Designing a nanobody against a Roizmanbacteria amidotransferase domain protein

The target was an Asn/Gln amidotransferase domain-containing protein from Candidatus Roizmanbacteria, possibly just one domain of it.

Target sequence: MIHKKIKTVLFKDSPDKIIIEYKKATVVDDVSDEELIPIINKILKTNPAAVADYKSGKKQVMNFLVGQVLREVKKKIEFKRLKALIISMFS

The starting nanobody: QVQLQESGGGLVQAGGSLRLSCAASGHTSDIAIVGWFRQAPGKEREFVGAINRKGGSTSYADSVKDRFTISRDNAKNTVYLEMNNLKPEDTAVYYCAAILEEGELVSDPRYYVYWGQGTQVTVSS

Here is the predicted structure of the unmutated complex.
Amino acid sequence: MIHKKIKTVLFKDSPDKIIIEYKKATVVDDVSDEELIPIINKILKTNPAAVADYKSGKKQVMNFLVGQVLREVKKKIEFKRLKALIISMFS
Amino acid sequence: QVQLQESGGGLVQAGGSLRLSCAASGHTSDIAIVGWFRQAPGKEREFVGAINRKGGSTSYADSVKDRFTISRDNAKNTVYLEMNNLKPEDTAVYYCAAILEEGELVSDPRYYVYWGQGTQVTVSS
């Protein structure tokens, strides 16, 4: 007999319970934008062809730019967060 | 965040077969392509093949294309590399990796965002 699993997980438990468990399960390593910005600036400056390619429509270049940042930071960062920050820093 | 874990490596005789697995966890719906690379001692990391997660289309390096098959089980968030007719030259650490923004540049390791830790495959003669 399965003891409910509380699926805490999977069940329609009280919303508060689910929110707490969800937050705990999705916490990633915290790197502030202030820590990321200088690293991103360096990578954009040293890869102007990649930046131009992205702006011209070659969206797959974002994989390369994000990969460069991740290799320097060596911390867990959400891809979509990093992508959005990189895009916001295009001038 | 995506994490990748390879498994299934080991020692096998030449002519034999081996199946590697690449299990993905985290935000796996963000993965567009899974690729396999290998690196032998003293050599550069080499593209082996890749699979588009949605459509299942595959691409292979010429050196392996008649012997290796990549498949996927999206329900398990797992990609497989089935290696047949193995040769001593196939000895390497095998890595799986993920591309998140879809594109056709699948053989360039610089476009892979997340990487597994690798699994050793040794083919004895």

The site was mostly helical, running from the target's K59 to L70 and taking in F79 and K83, along with a loop from K75 to I77. The nanobody approached it mainly through CDR3. Its residues are numbered sequentially here, not by an antibody scheme.

Nothing was measured in a lab: the structures were predicted, and every effect was judged by a computed score. Each variant was made from the best design so far, the parent, and compared with it. All edits were in the nanobody, in CDR3 unless noted.

We begin with H27N/G103R/E104L/Y111T. H27, in CDR1, had hydrogen-bonded to the target's E78, while G103 grazed its Q60 and the backbone of E104 bonded to that glutamine. Y111 lay against the target's Q60, V61, N63 and F64. The variant ranked far lower, with no reliable binding pose. Losing the broad tyrosine ring was a plausible cause, though four simultaneous edits left that open.

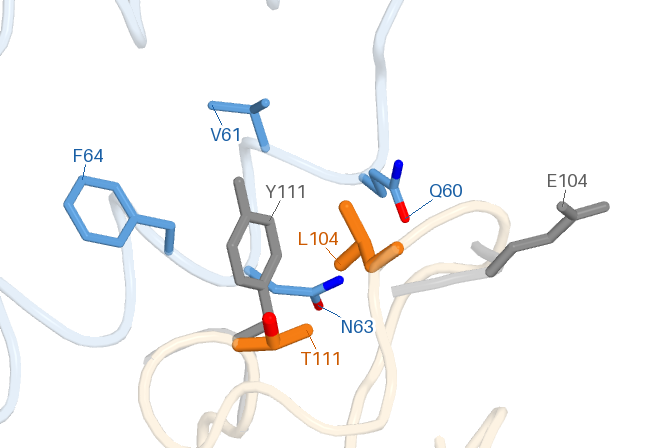
Y111T and E104L overlaid on the parent's pose near Q60, V61, N63 and F64, with old side chains gray, new ones orange and target residues blue. Dashes in these pictures mark polar contacts in a single prediction; a bond that most other predictions lack is treated as absent in the text.

E102D/E104D shortened two acidic side chains near the target's Q60, which E102 brushed and E104 bonded through its backbone. The pair was predicted to boost binding, and the variant became the parent. Both contacts stayed as they were and so offered no explanation, although aspartate may have suited the loop's shape while preserving its charge.

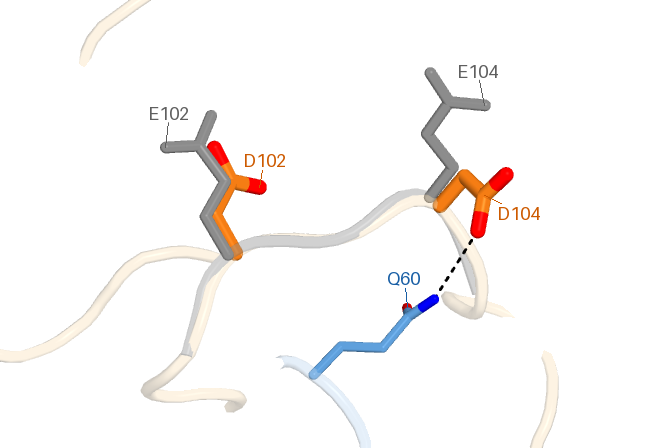
E102D and E104D beside the target's Q60.

In I33T/K54S/I99S/R110K, the first two positions, in CDR1 and CDR2, had no lasting contact with the target. I99 skimmed the target's N63, and R110 rested on its F64. This variant ranked higher, and all four edits were carried forward. S99 and K110 kept the old contacts, and the nanobody's D30 gained one with the target's F79. Meanwhile E101 and Y111 stopped packing against the target's N63, and V113 left its F79. The interface seemed to have resettled, but no single edit could be credited.

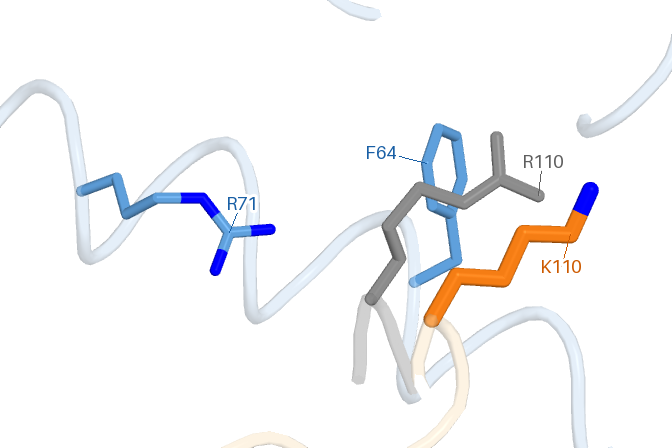
R110K with the target's F64 and R71.

S99N put an amide in place of the serine that just reached the target's N63. Predicted affinity was far lower, and the model could no longer place the nanobody with confidence. Such a faint contact hardly accounted for that, so position 99, at the base of CDR3, may have mattered for the loop's conformation.

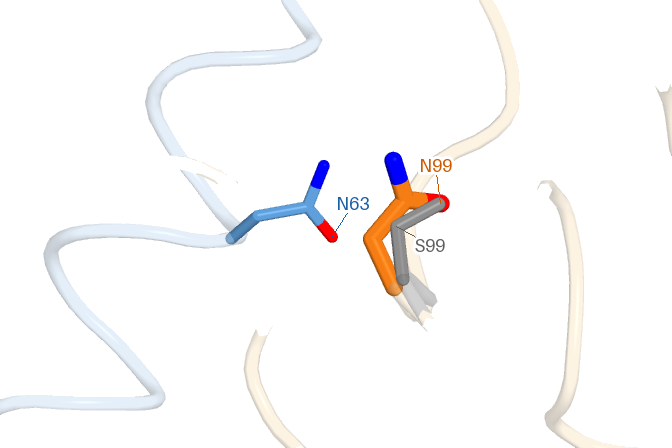
S99N overlaid on the parent's pose near the target's N63.

S99T/V113Q altered two neighbours of the target's N63, the lightly touching serine and a valine packed against it. By the score, the result was far inferior, and no dependable pose emerged. A long polar glutamine may have fitted poorly where a compact valine sat, but the threonine could have contributed too.

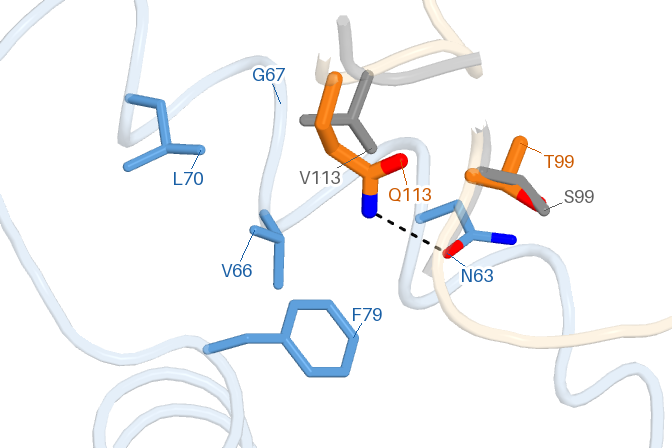
V113Q and S99T with the target's N63, V66, G67, L70 and F79.

G103K/K110T added a lysine where glycine grazed the target's Q60 and removed the one lying on its F64. It was predicted to diminish binding sharply, and the pose became uncertain. Glycine permits turns that other residues resist, and threonine lacks lysine's reach, so either edit could have been responsible.

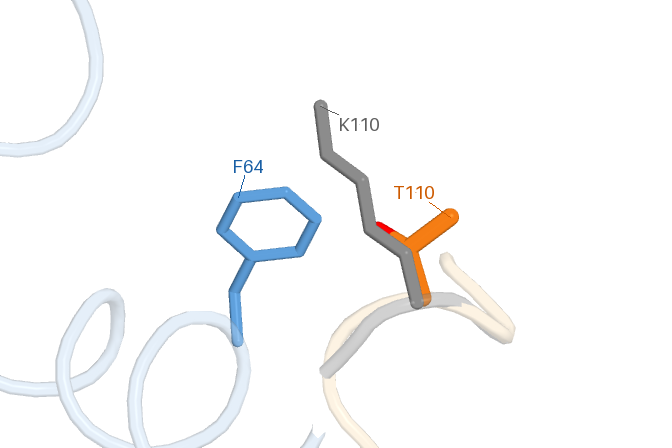
K110T overlaid on the parent's pose beside the target's F64.

Next came E101H/D102K/L105I/Y111D. E101 had formed a salt bridge with the target's K83, packed on its F79 and bonded to its N63 through the backbone. D102 brushed the target's Q60, and L105 both packed against and bonded to it. Y111 covered the target's Q60, V61 and F64, with a backbone bond to N63. The variant ranked much lower and had no trustworthy pose. It had given up both a charge pair and an aromatic surface, and their costs could not be separated.

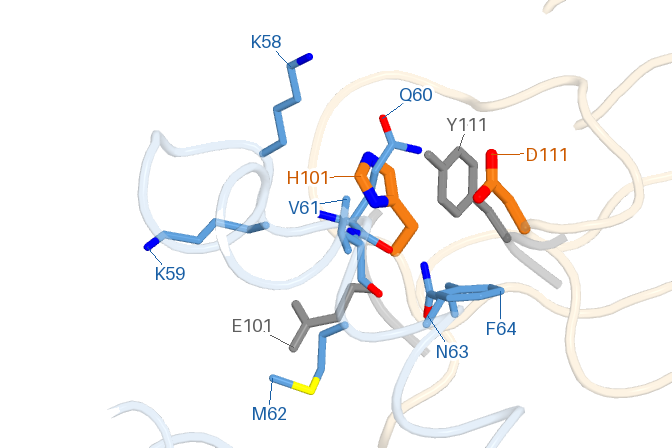
E101H and Y111D overlaid on the parent's pose along the target's K58 to F64.

D102N/G103K changed two residues that only skimmed the target's Q60. Here predicted affinity was much lower, without a settled pose. Swapping an acid for an amide and adding a lysine made the loop more positive beside a lysine-rich site, which may have been unfavorable. Losing glycine's flexibility was another possibility.

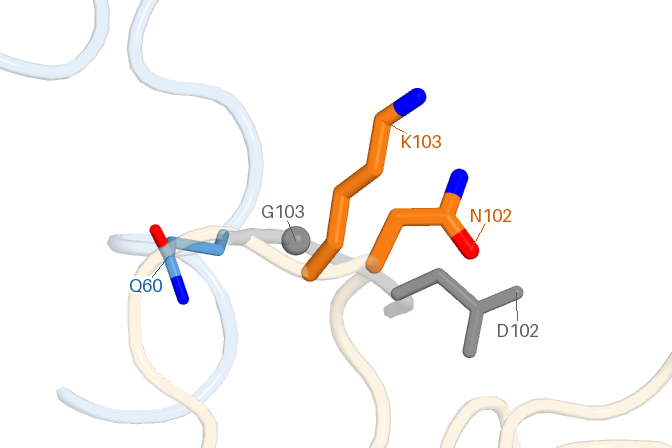
G103K and D102N overlaid on the parent's pose near the target's Q60.

Y111S, on its own, removed the ring that spanned the target's Q60, V61 and F64. The variant was far inferior by the score, and the model found no convincing complex. Serine retained a hydroxyl but could not cover that patch, suggesting that the ring's broad surface was what counted. This fitted the earlier variants carrying threonine or aspartate here.

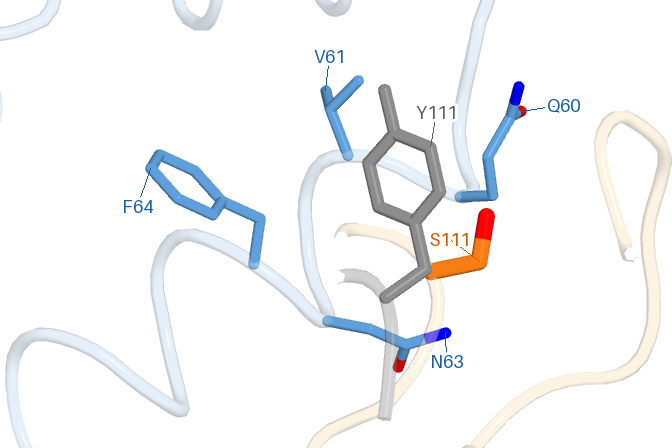
Y111S with the target's Q60, V61, N63 and F64.

L105M exchanged one hydrophobic side chain for another, at a residue that leaned on the target's Q60 and bonded to it through the backbone. It ranked about level with the parent, which was retained. Methionine reproduced both contacts, so leucine's exact shape seemed unimportant.

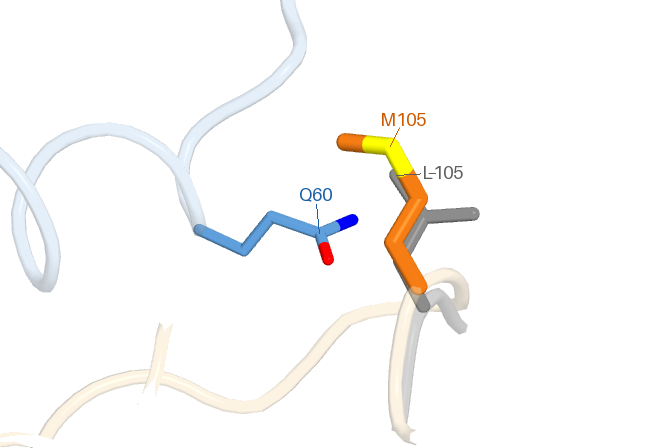
L105M beside the target's Q60.

S99Q lengthened the side chain at the edge of the target's N63. This edit was predicted to diminish binding greatly. Yet glutamine packed against that asparagine and added a hydrogen bond to the target's Q60. The new contacts did not explain the result, and accommodating them may have strained the loop.

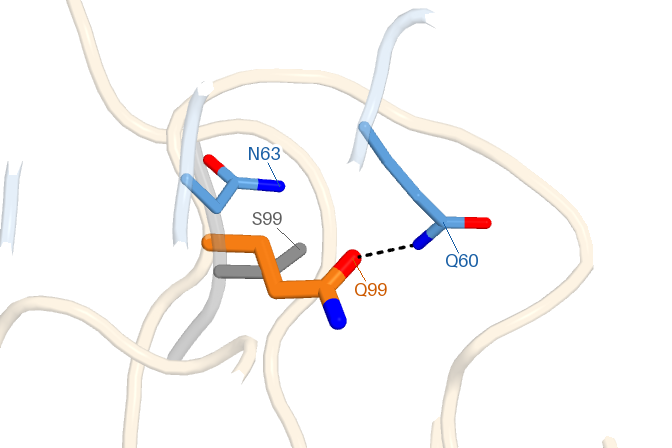
S99Q with the target's Q60 and N63.

In L100M/V113E, the leucine had packed on the target's F79 and made a backbone bond to its N63, which the valine also rested against. The variant ranked far lower, and its placement was unreliable. Burying a charge in the valine's place could have been costly, as could replacing leucine with the more flexible methionine.

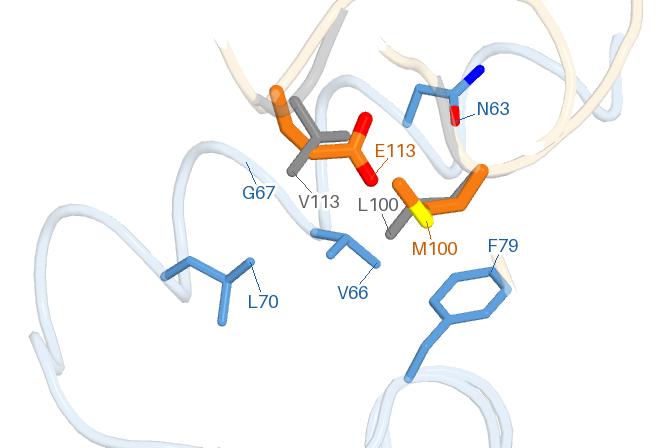
V113E and L100M overlaid on the parent's pose near the target's N63, V66, G67, L70 and F79.

S99L offered a hydrophobic side chain where serine had lightly touched the target's N63. Predicted affinity came out far lower, with no credible pose. Like the two amides, leucine may have been too bulky for this parent, although the starting design had held a pose with isoleucine here.

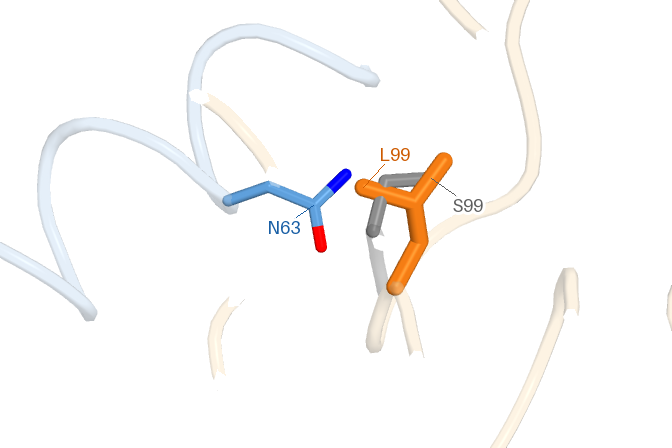
S99L near the target's N63.

S99L/E101L combined that edit near the target's N63 with replacement of the glutamate that met its F79 and K83. By the score it was much inferior to the parent. L99 packed on the target's N63, while L101 kept the backbone bond there and packed on M62. The salt bridge and the F79 contact were gone, as was the bond from the nanobody's L105 to the target's Q60. Since S99L alone had already cost so much, the salt bridge's share remained unknown.

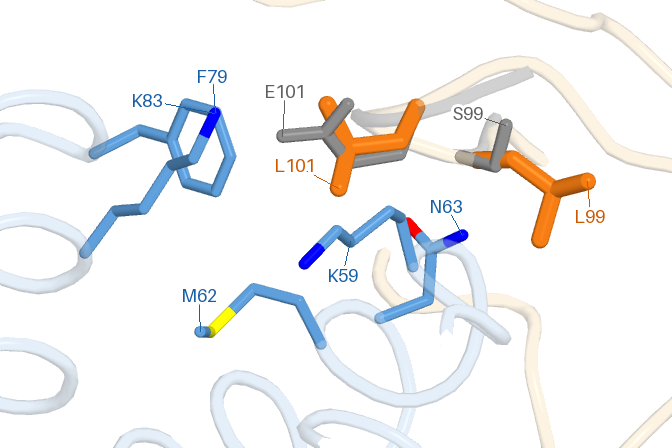
E101L and S99L, with the parent overlaid on the new pose, near the target's K59, M62, N63, F79 and K83.

D104S/K110N neutralized an aspartate, here only loosely touching the target's Q60, and the lysine on its F64. Together they were predicted to diminish binding substantially. S104 made a backbone bond to the glutamine and N110 still met the phenylalanine, so the contacts gave no clear reason. The lost charges or the shorter reach at 110 may have mattered.

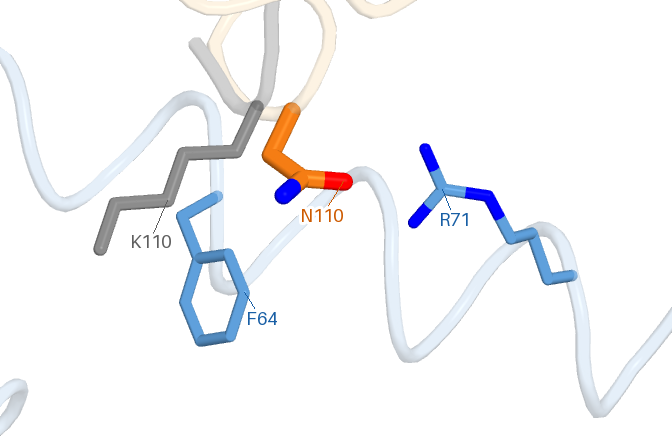
K110N with the target's F64 and R71.

S99T alone added a methyl group to the serine beside the target's N63. It ranked lower, though less drastically than the other replacements for this serine. Threonine made the same faint contact, consistent with a preference for smallness here. The milder loss also suggested that V113Q had added to the earlier drop with S99T/V113Q.

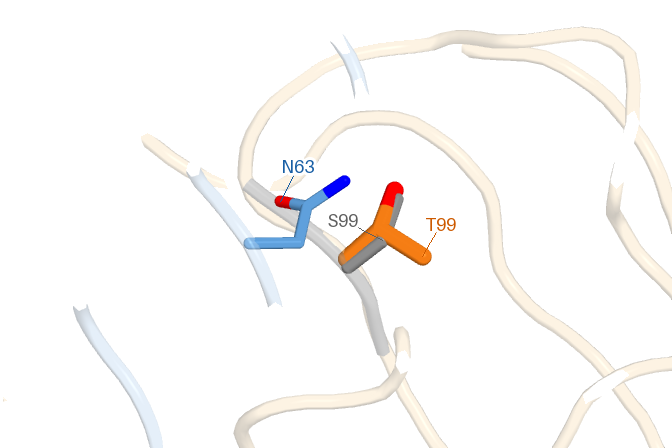
S99T beside the target's N63.

K110D shortened the residue on the target's F64 and reversed its charge. Predicted affinity was far lower. Aspartate still touched the ring, and the nanobody's Y111 even regained packing on the target's N63. An aromatic face generally suits a long, positive side chain better than a carboxylate, an explanation that also fitted arginine, lysine and the variants with threonine or asparagine.

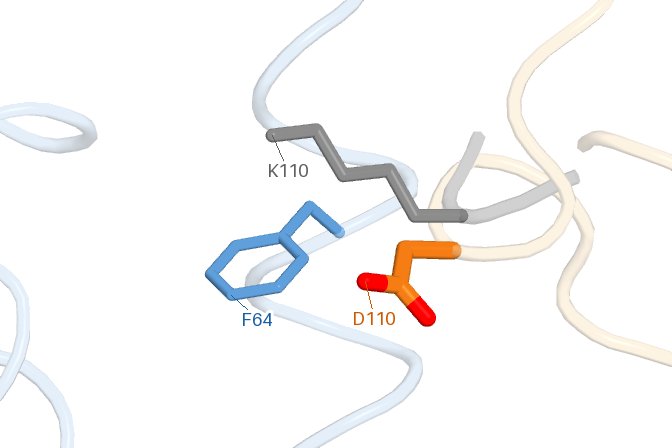
K110D against the target's F64.

L105G removed the side chain from a residue that packed against the target's Q60 and bonded to it through the backbone. The variant was superior by the score and became the parent. G105 only grazed that glutamine, and the nanobody's Y114 lost its packing on the target's L70, but E101 now packed against the target's M62 and K83. Glycine may have freed the loop to seat E101 better, something methionine, with its leucine-like bulk, would not have done.

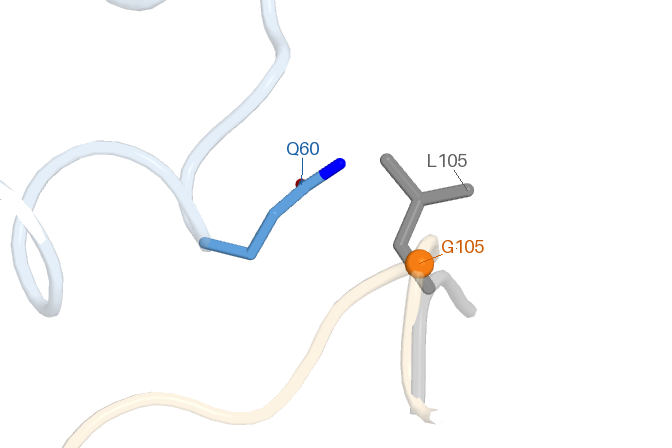
L105G beside the target's Q60.

D104H/Y111T/V113L/Y114S changed the aspartate whose backbone bonded to the target's Q60 and the tyrosine covering its Q60, V61 and F64. It also replaced the valine on the target's N63 and a tyrosine just brushing its L70. This variant ranked far lower, with no secure pose. Given the result for Y111S, losing that ring might have been enough, leaving the other edits unresolved.

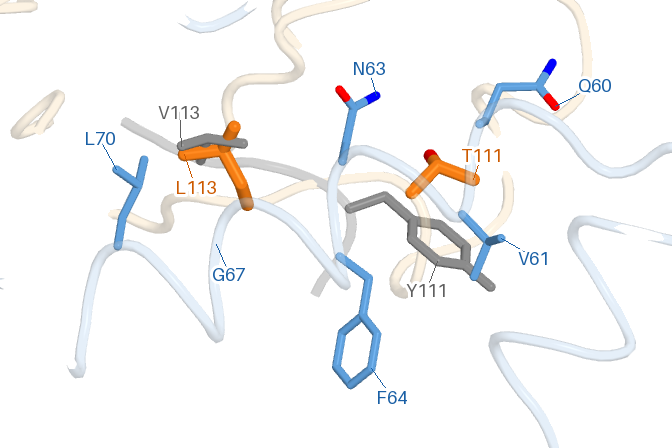
Y111T and V113L overlaid on the parent's pose near the target's Q60, V61, N63, F64, G67 and L70.

The best design overall was therefore the L105G variant, carrying I33T/K54S/I99S/E102D/E104D/L105G/R110K. It ranked far higher than the start and had a confidently predicted interface.

Its sequence: QVQLQESGGGLVQAGGSLRLSCAASGHTSDIATVGWFRQAPGKEREFVGAINRSGGSTSYADSVKDRFTISRDNAKNTVYLEMNNLKPEDTAVYYCAASLEDGDGVSDPKYYVYWGQGTQVTVSS

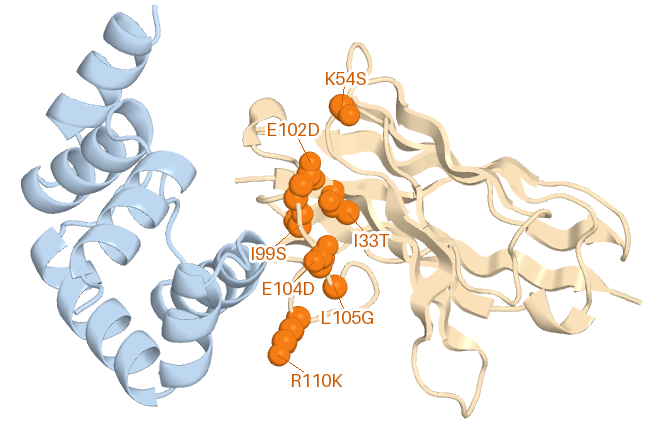
The final complex, with the target pale blue, the nanobody pale orange and side chains that differ from the start as orange spheres.

What did this target want from a binder? The predictions favored an aromatic ring at nanobody position 111 over the target's Q60, V61 and F64, and a long, positive side chain at 110 against F64. Backbone bonds tied nanobody positions 100, 101 and 111 to the target's N63, and 104 to its Q60. The best design also kept L100 on the target's F79, a compact V113 on its N63, and E101 paired with its K83, though none of these was tested alone. At the rim, the nanobody's Q1 met the target's K75 and K76, and D30 met its F79.

Around those contacts, the predictions favored small residues: serine at 99, glycine at 105 and, as a pair, aspartates at 102 and 104. They argued against enlarging S99, stripping the ring from 111 or making 110 acidic, and, less certainly, against positive residues at 102 and 103 or long polar ones at 113. Extra contacts did not by themselves raise predicted affinity, and the loop appeared to do best when it had room to seat the contacts it already made.